User: What surface does this nanobody cover on its target, a CN hydrolase domain-containing protein from Pentapetalae?
The target sequence is MAGAHSVRVAVAQMTSINDLAANFATCSRLVKEAASAGAKLLCFPENFSYVGDKDADNIKIAEPLDGPIMQGYCSLARESSMWLSLGGFQEKGSDDARLCNTHVLLDDAGNIRSTYRKIHL
The starting nanobody is EVQLVESGGGLVQAGGSLGLSCSASGLTISKHFVGWYRQAPGKQREFVARILFEDFAVYADTVKGRFTISRDNAKNTVYLQMNSLKPEDTAVYYCSSLRTAKDDYWGQGTLVTVSS

Modelled complex:
């Protein structure tokens, strides 16, 4: 029973597509909706920013965590005063042929507070 | 055929200002991440500024507060206003457009030279 806790958390339901700009627009709308509903944290799913038709597409659009795609999500967090859990960002790996699947937590000032890079087995 | 054509480059004194334009054809800029990169001689191409959605713009730390990216969707044109220019801003500036892995387009570049 969710009784005495005052933590407002929302979970984004979205279907990401092979279109970076459209996915960002969807995420922006969901952030605004969550903020209007009084949420303090919004959780996005895996591949929230892009889903390529094939794995090579994901590698090709991958950026480092200080790149412009992540800067955009940092700006969303700051402008909405919302913590964002980004379920799996397509982070550029140690060489151009590799991709990290990276969970990123953004605070409500737009700072990266933690990251978790998922590894192979 | 997609084309991105930059204009407005030239020679300017340090502390001065310069405006760049990028005219797009064969794509609709409001549906793309659109922006600017630059490459100085002997260096890697680096990010300058990008519009992600409506008024969301992101900037490289080296240009924040001095450069402003904007666009005119009716003219299908992206702009970069560069103020307080420094010699280290000297580079070829490239317009870029990104939507999908297959829709990653670049202009031919326009040279900006900032003299001391």
């Amino acid at each position: 029973m969710a009784g005495a806790h005052s933590v407002r958390v929302a979970v984004a339901q979205m279907t990401s597509i092979n279109d970076l700009a459209a996915n960002f627009a969807t995420c922006s709308r969901l952030v605004k909706e969550a903020a209007s509903a009084g949420a303090k944290l919004l959780c996005f799913p895996e591949n929230f920013s892009y889903v390529g038709d094939k794995d090579a597409d994901n590698i090709k659009i991958a950026e480092p965590l200080d790149g412009p795609i992540m800067q955009g999500y940092c700006s969303l967090a700051r402008e909405s005063s919302m913590w964002l859990s980004l379920g799996g960002f397509q982070e550029k790996g140690s060489d151009d042929a590799r991709l990290c699947n990276t969970h990123v937590l953004l605070d409500d000032a737009g700072n990266i507070r933690s990251t978790y890079r998922k590894i192979h087995l | 055929e997609v084309q991105l054509v930059e204009s407005g480059g030239g020679l300017v004194q340090a502390g001065g200002s310069l405006g760049l334009s990028c005219s797009a054809s064969g794509l609709t800029i409001s549906k793309h991440f659109v922006g600017w990169y630059r490459q100085a001689p002997g260096k890697q191409r680096e990010f300058v500024a990008r519009i992600l959605f409506e008024d969301f713009a992101v900037y490289a730390d080296t240009v924040k507060g001095r450069f402003t990216i904007s666009r005119d969707n009716a003219k299908n044109t992206v702009y970069l206003q560069m103020n307080s220019l420094k010699p280290e801003d000297t580079a070829v500036y490239y317009c870029s457009s990104l939507r999908t892995a297959k829709d990653d387009y670049w202009g031919q570049g326009t040279l900006v030279t900032v003299s001391s």

Expert: It covers a helical patch around target Leu20, Phe24 and Pro68, mainly with CDR1 and CDR2, while CDR3 reaches a polar edge that includes Asp19, Tyr50 and Lys60. All structures and binding effects here are computed, not measured. Numbering runs sequentially along each chain, not by an antibody scheme.

User: What happens to binding when the nanobody carries Ala101Val in CDR3?

Expert: It is predicted to deteriorate. Alanine rests against target Asp57 and Lys60, and its backbone hydrogen-bonds to Tyr50 and Lys60. Valine yields no reliable pose, perhaps because a branched side chain crowds that close approach.

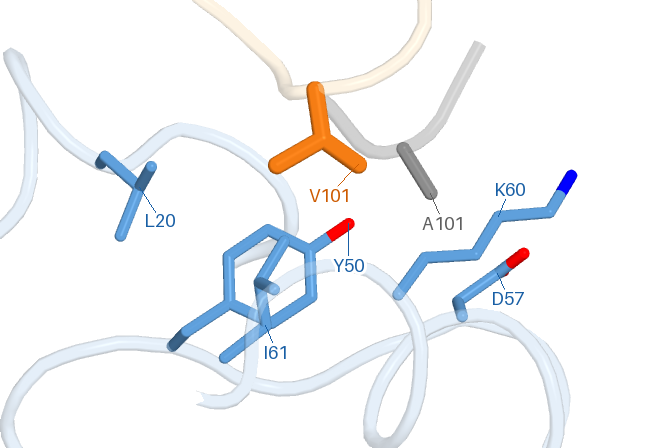
Ala101Val near target Tyr50, Asp57 and Lys60, with the old side chain gray, the new one orange and target residues blue. Dashes in these pictures mark polar contacts in a single prediction; the discussion ignores those that don't recur across predictions.

User: Is Ala101Tyr an improvement on the starting design?

Expert: No, a predicted step backward. Again the complex cannot be placed with confidence. Both larger residues fare worse, suggesting little spare room where the backbone meets the target.

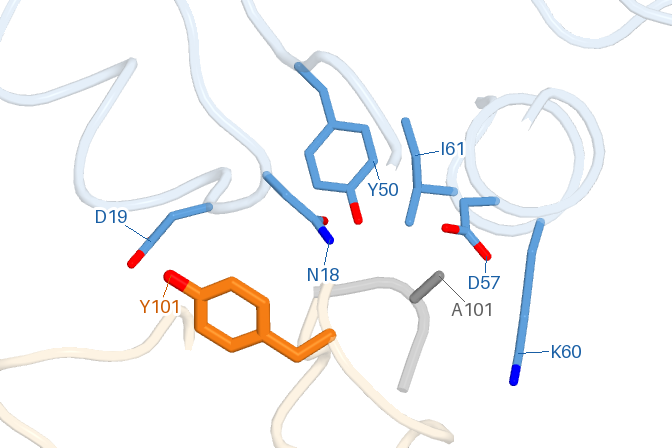
Ala101Tyr, laid onto the earlier pose, near target Tyr50, Asp57 and Lys60.

User: Would Arg99Asn, also in CDR3, tighten or loosen the grip?

Expert: Loosen it, in the prediction. Arginine forms a salt bridge with target Asp19 and a backbone-to-backbone hydrogen bond with Leu20. Asparagine, short and neutral, cannot supply that charge pair, and the pose becomes uncertain.

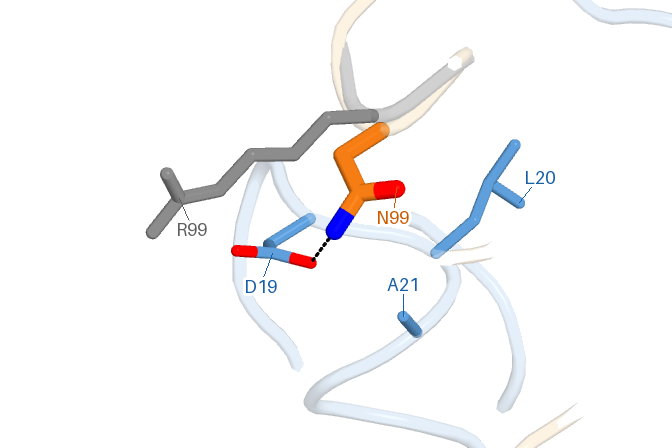
Arg99Asn beside target Asp19 and Leu20.

User: Is its neighbor's change, Leu98Ile, stronger, weaker or level?

Expert: Level, as modelled. Both isomers lean on target Leu20, so this hydrophobic contact seems to tolerate shifted branching. Leucine stays.

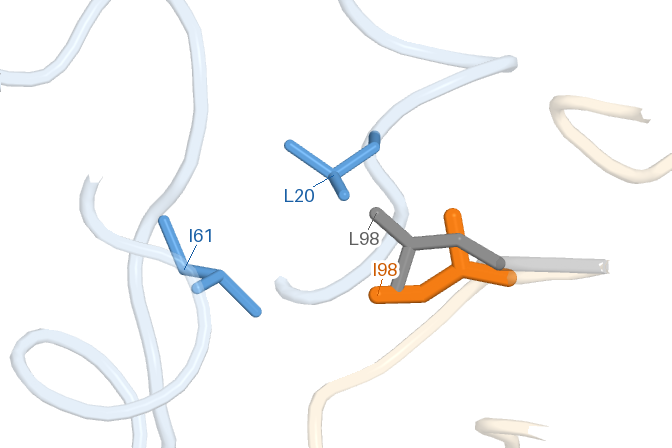
Leu98Ile beside target Leu20 and Ile61.

User: What does Phe56Ile in CDR2 do to binding?

Expert: Predicted binding improves, making this candidate the current lead. Phenylalanine touches target Phe24, Ser75, Leu76 and Glu79, while isoleucine keeps only Phe24. Lost contacts don't explain a gain, though a smaller residue may sit more easily against that helix.

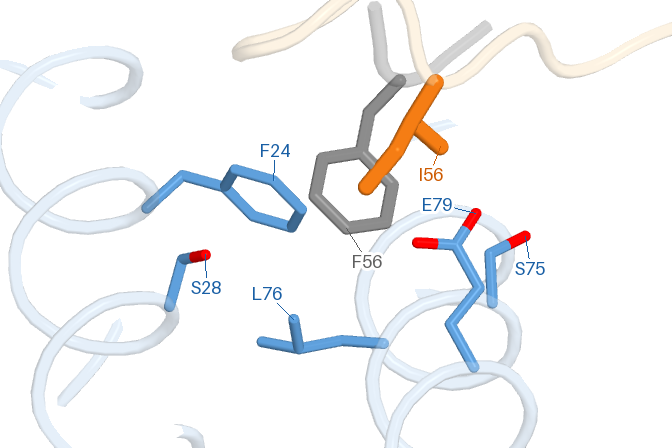
Phe56Ile near target Phe24, Ser75, Leu76 and Glu79.

User: Does Phe33Asn in CDR1 improve on the current lead?

Expert: No, it is a large predicted step backward. The ring lies against target Leu20, Ala21 and Phe24, and with asparagine no dependable pose emerges. A small polar amide is probably poor cover for this nonpolar patch.

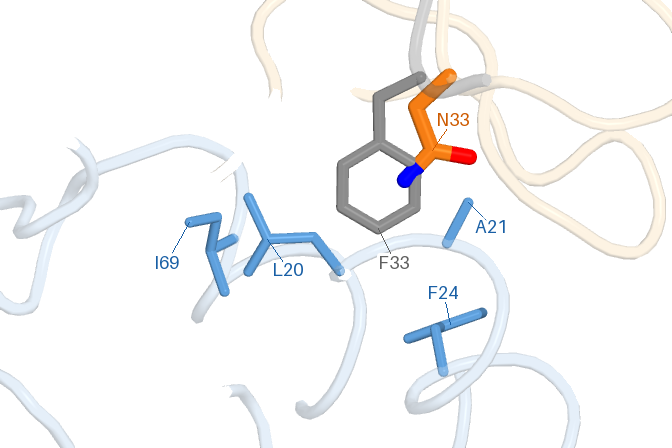
Phe33Asn, laid onto the earlier pose, near target Leu20, Ala21 and Phe24.

User: Would Leu98Pro tighten or loosen the hold?

Expert: It is expected to loosen it. Leucine's contact with target Leu20 gives way to no consistent contact at all. Proline has less reach and may also constrain the base of CDR3.

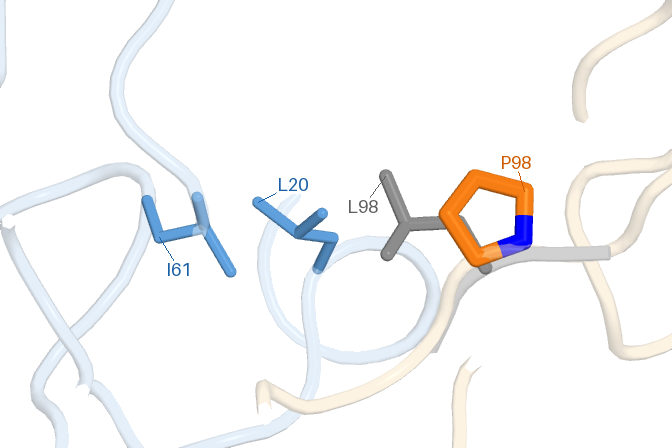
Leu98Pro near target Leu20 and Ile61.

User: How would you classify Leu98Tyr?

Expert: As a much weaker binder, by prediction. Leucine's fit against target Leu20 is replaced by an uncertain pose. With isoleucine tolerated and proline not, the site appears to suit a medium aliphatic chain, and tyrosine may be too bulky.

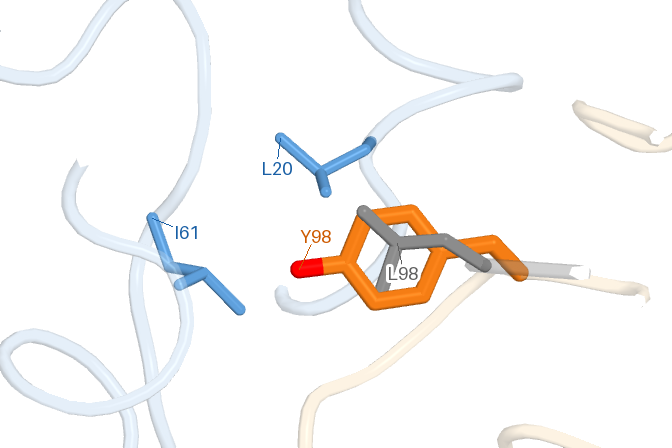
Leu98Tyr near target Leu20 and Ile61.

User: What happens with Phe33Arg?

Expert: Predicted binding deteriorates sharply, and there is no trustworthy pose. Arginine would bring a charge to target Leu20, Ala21 and Phe24, whose side chains offer nothing to balance it.

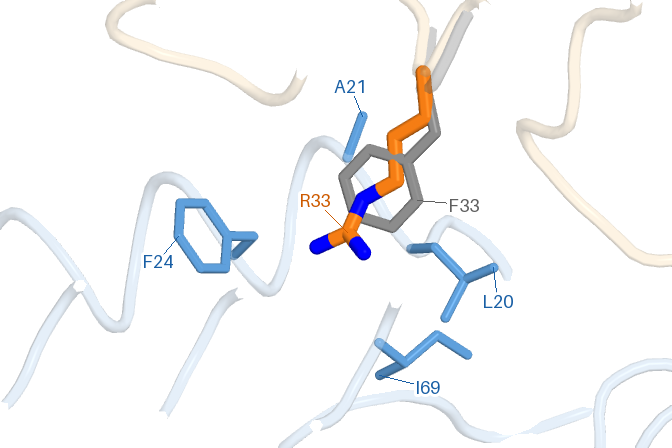
Phe33Arg near target Leu20, Ala21 and Phe24.

User: Is Phe53His in CDR2 better than the current lead?

Expert: Yes, a predicted improvement, and it is carried forward with Ile56. Histidine keeps phenylalanine's contacts with target Phe24 and Ala25 but drops Ser28. A smaller, more polar ring may suit the rim of the patch, though no new contact accounts for the gain.

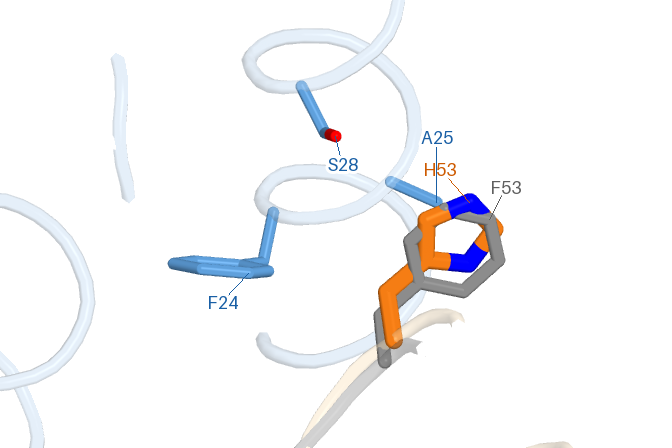
Phe53His beside target Phe24, Ala25 and Ser28.

User: Does Thr100Ser in CDR3 tighten or loosen the grip?

Expert: It tightens the modelled grip and joins the current lead. Threonine only grazes target Asn18, Asp19, Tyr50 and Ile61, whereas serine settles against Tyr50. Shedding a methyl group plausibly lets the loop sit closer.

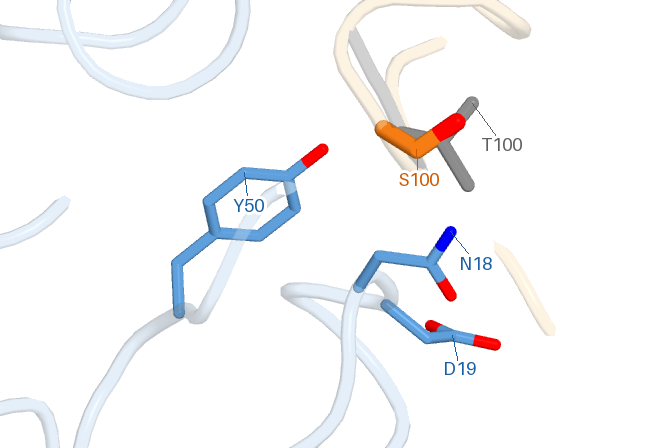
Thr100Ser near target Asn18, Asp19 and Tyr50.

User: Where does Phe33Ile fall: stronger, weaker or unchanged?

Expert: Far weaker, as computed. Isoleucine retains target Leu20 and Ala21 but loses Phe24. Hydrophobicity alone seems insufficient here, and the ring's reach and shape probably matter.

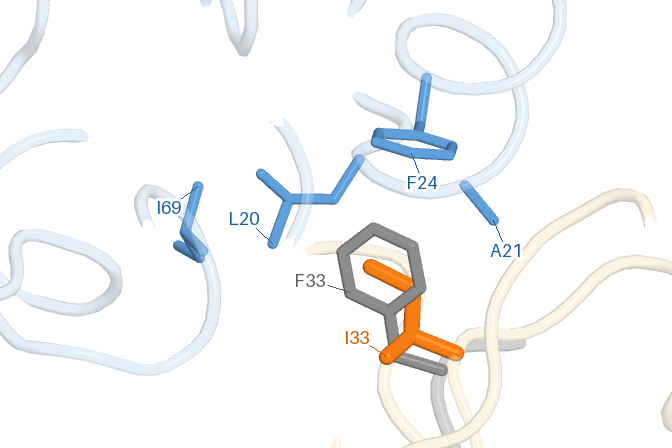
Phe33Ile near target Leu20, Ala21 and Phe24.

User: What becomes of binding with Lys102Ser in CDR3?

Expert: It is predicted to stay level, so lysine remains. In the current lead, lysine forms a salt bridge with target Asp53, while serine makes no lasting contact. That bridge may be worth little because water competes for both charges.

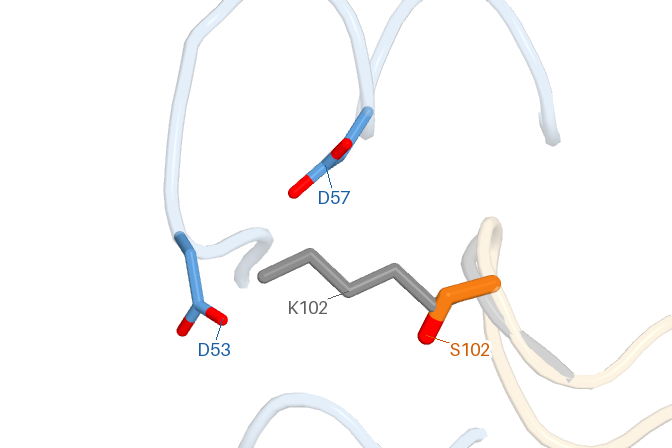
Lys102Ser near target Asp53 and Asp57.

User: Is Val58Ile in CDR2 an improvement?

Expert: No, the prediction is roughly equal, and valine stays. Isoleucine adds target Gly72 to valine's contacts with Pro68 and Gln71, but the salt bridge from nanobody Arg50 to target Glu63 disappears. The two effects may cancel.

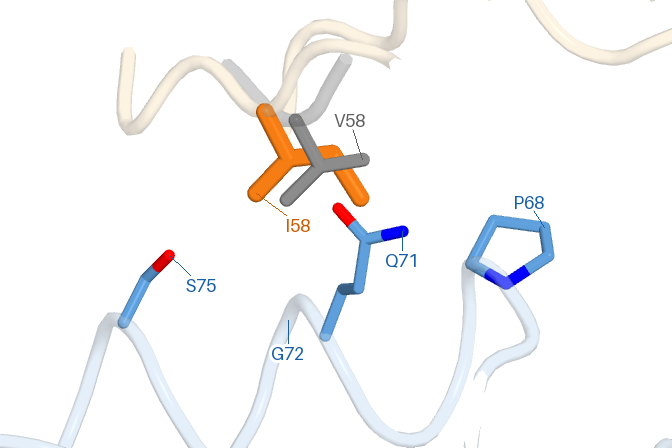
Val58Ile beside target Pro68, Gln71 and Gly72.

User: Would Ile56Thr tighten or loosen the hold?

Expert: Neither, in the model, so isoleucine is kept. It now touches target Phe24 and Leu76, and threonine retains just Phe24. Compact size may count for more here than hydrophobic coverage, which also fits isoleucine outperforming phenylalanine.

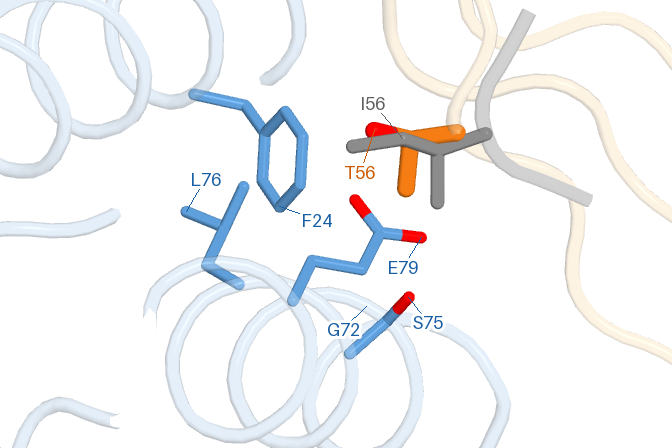
Ile56Thr near target Phe24 and Leu76.

User: Which bin takes Leu52Pro in CDR2: stronger, weaker or level?

Expert: Level, by prediction, and leucine stays. Either residue touches target Phe24, which may be enough. With proline, nanobody Arg50 loses its bridge to target Glu63 and nanobody Val58 leaves Pro68, at no evident net cost.

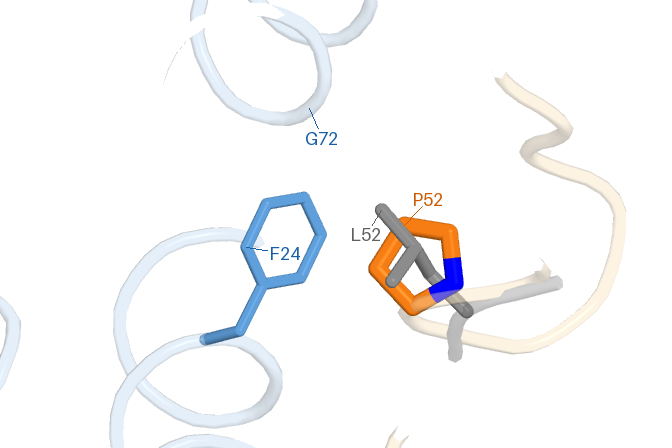
Leu52Pro beside target Phe24 and Gly72.

User: How does binding respond to Phe33Tyr?

Expert: It deteriorates greatly in the prediction. Tyrosine keeps target Leu20, Ala21 and Phe24 and adds a hydrogen bond to the Leu20 backbone, while nanobody Arg50 loses target Glu63. That bridge also vanishes in candidates that stay level, so the contacts don't explain so large a drop. Burying the hydroxyl may be costly.

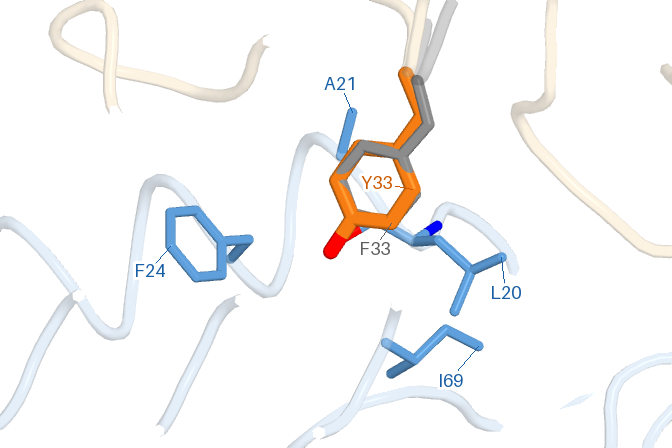
Phe33Tyr near target Leu20, Ala21 and Phe24.

User: Does Phe33Trp beat the current lead?

Expert: No, it is a predicted step backward, though milder than the other changes here. Tryptophan keeps phenylalanine's partners and adds target Ile69, but nanobody Arg50 loses target Glu63 and nanobody Val58 loses Pro68. The larger ring may cover the patch while nudging its neighbors away.

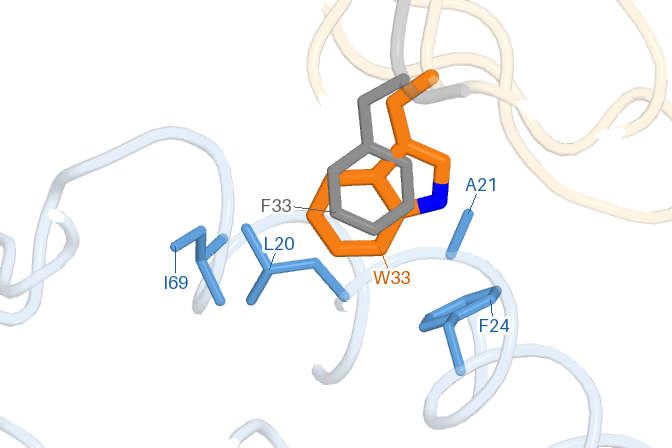
Phe33Trp near target Leu20, Ala21, Phe24 and Ile69.

User: Would Arg99Ala tighten or loosen the grip?

Expert: Loosen it greatly, as modelled. The backbone hydrogen bond to target Leu20 survives, but both the packing and the salt bridge with Asp19 go. Together with the asparagine result, this suggests that arginine's long, charged side chain matters.

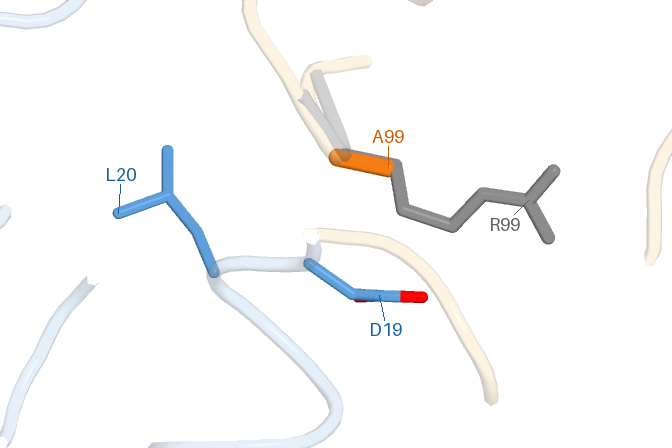
Arg99Ala beside target Asp19 and Leu20.

User: Which design comes out best overall?

Expert: The one carrying Phe53His + Phe56Ile + Thr100Ser. It is predicted to bind far better than the start, with a confidently modelled interface that also shows a salt bridge from nanobody Glu54 to target Lys32.
Its sequence is EVQLVESGGGLVQAGGSLGLSCSASGLTISKHFVGWYRQAPGKQREFVARILHEDIAVYADTVKGRFTISRDNAKNTVYLQMNSLKPEDTAVYYCSSLRSAKDDYWGQGTLVTVSS

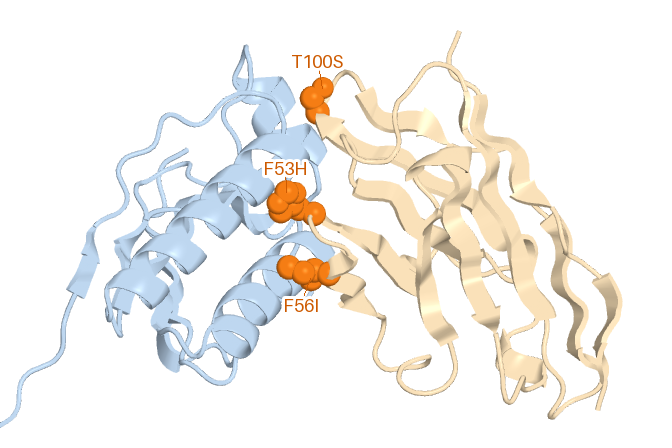
The whole final complex, with the target pale blue, the nanobody pale orange and the changed side chains as orange spheres.

User: So what does this target want from a binder?

Expert: The predictions favor phenylalanine at nanobody position 33, covering target Leu20, Ala21 and Phe24, with leucine or isoleucine at 98 against Leu20 and arginine at 99 paired with Asp19. They favor small residues where CDR3 approaches target Tyr50 and Lys60, namely serine at 100 and alanine at 101. Around target Phe24, they prefer histidine at nanobody 53 and a compact isoleucine or threonine at 56. Positions 52, 58 and 102 each tolerate the change tried.

They argue against replacing Phe33, even with another aromatic, and against proline or tyrosine at 98, a short neutral residue at 99, or added bulk at 101. Throughout, fit appears to matter more than simply touching more of the target.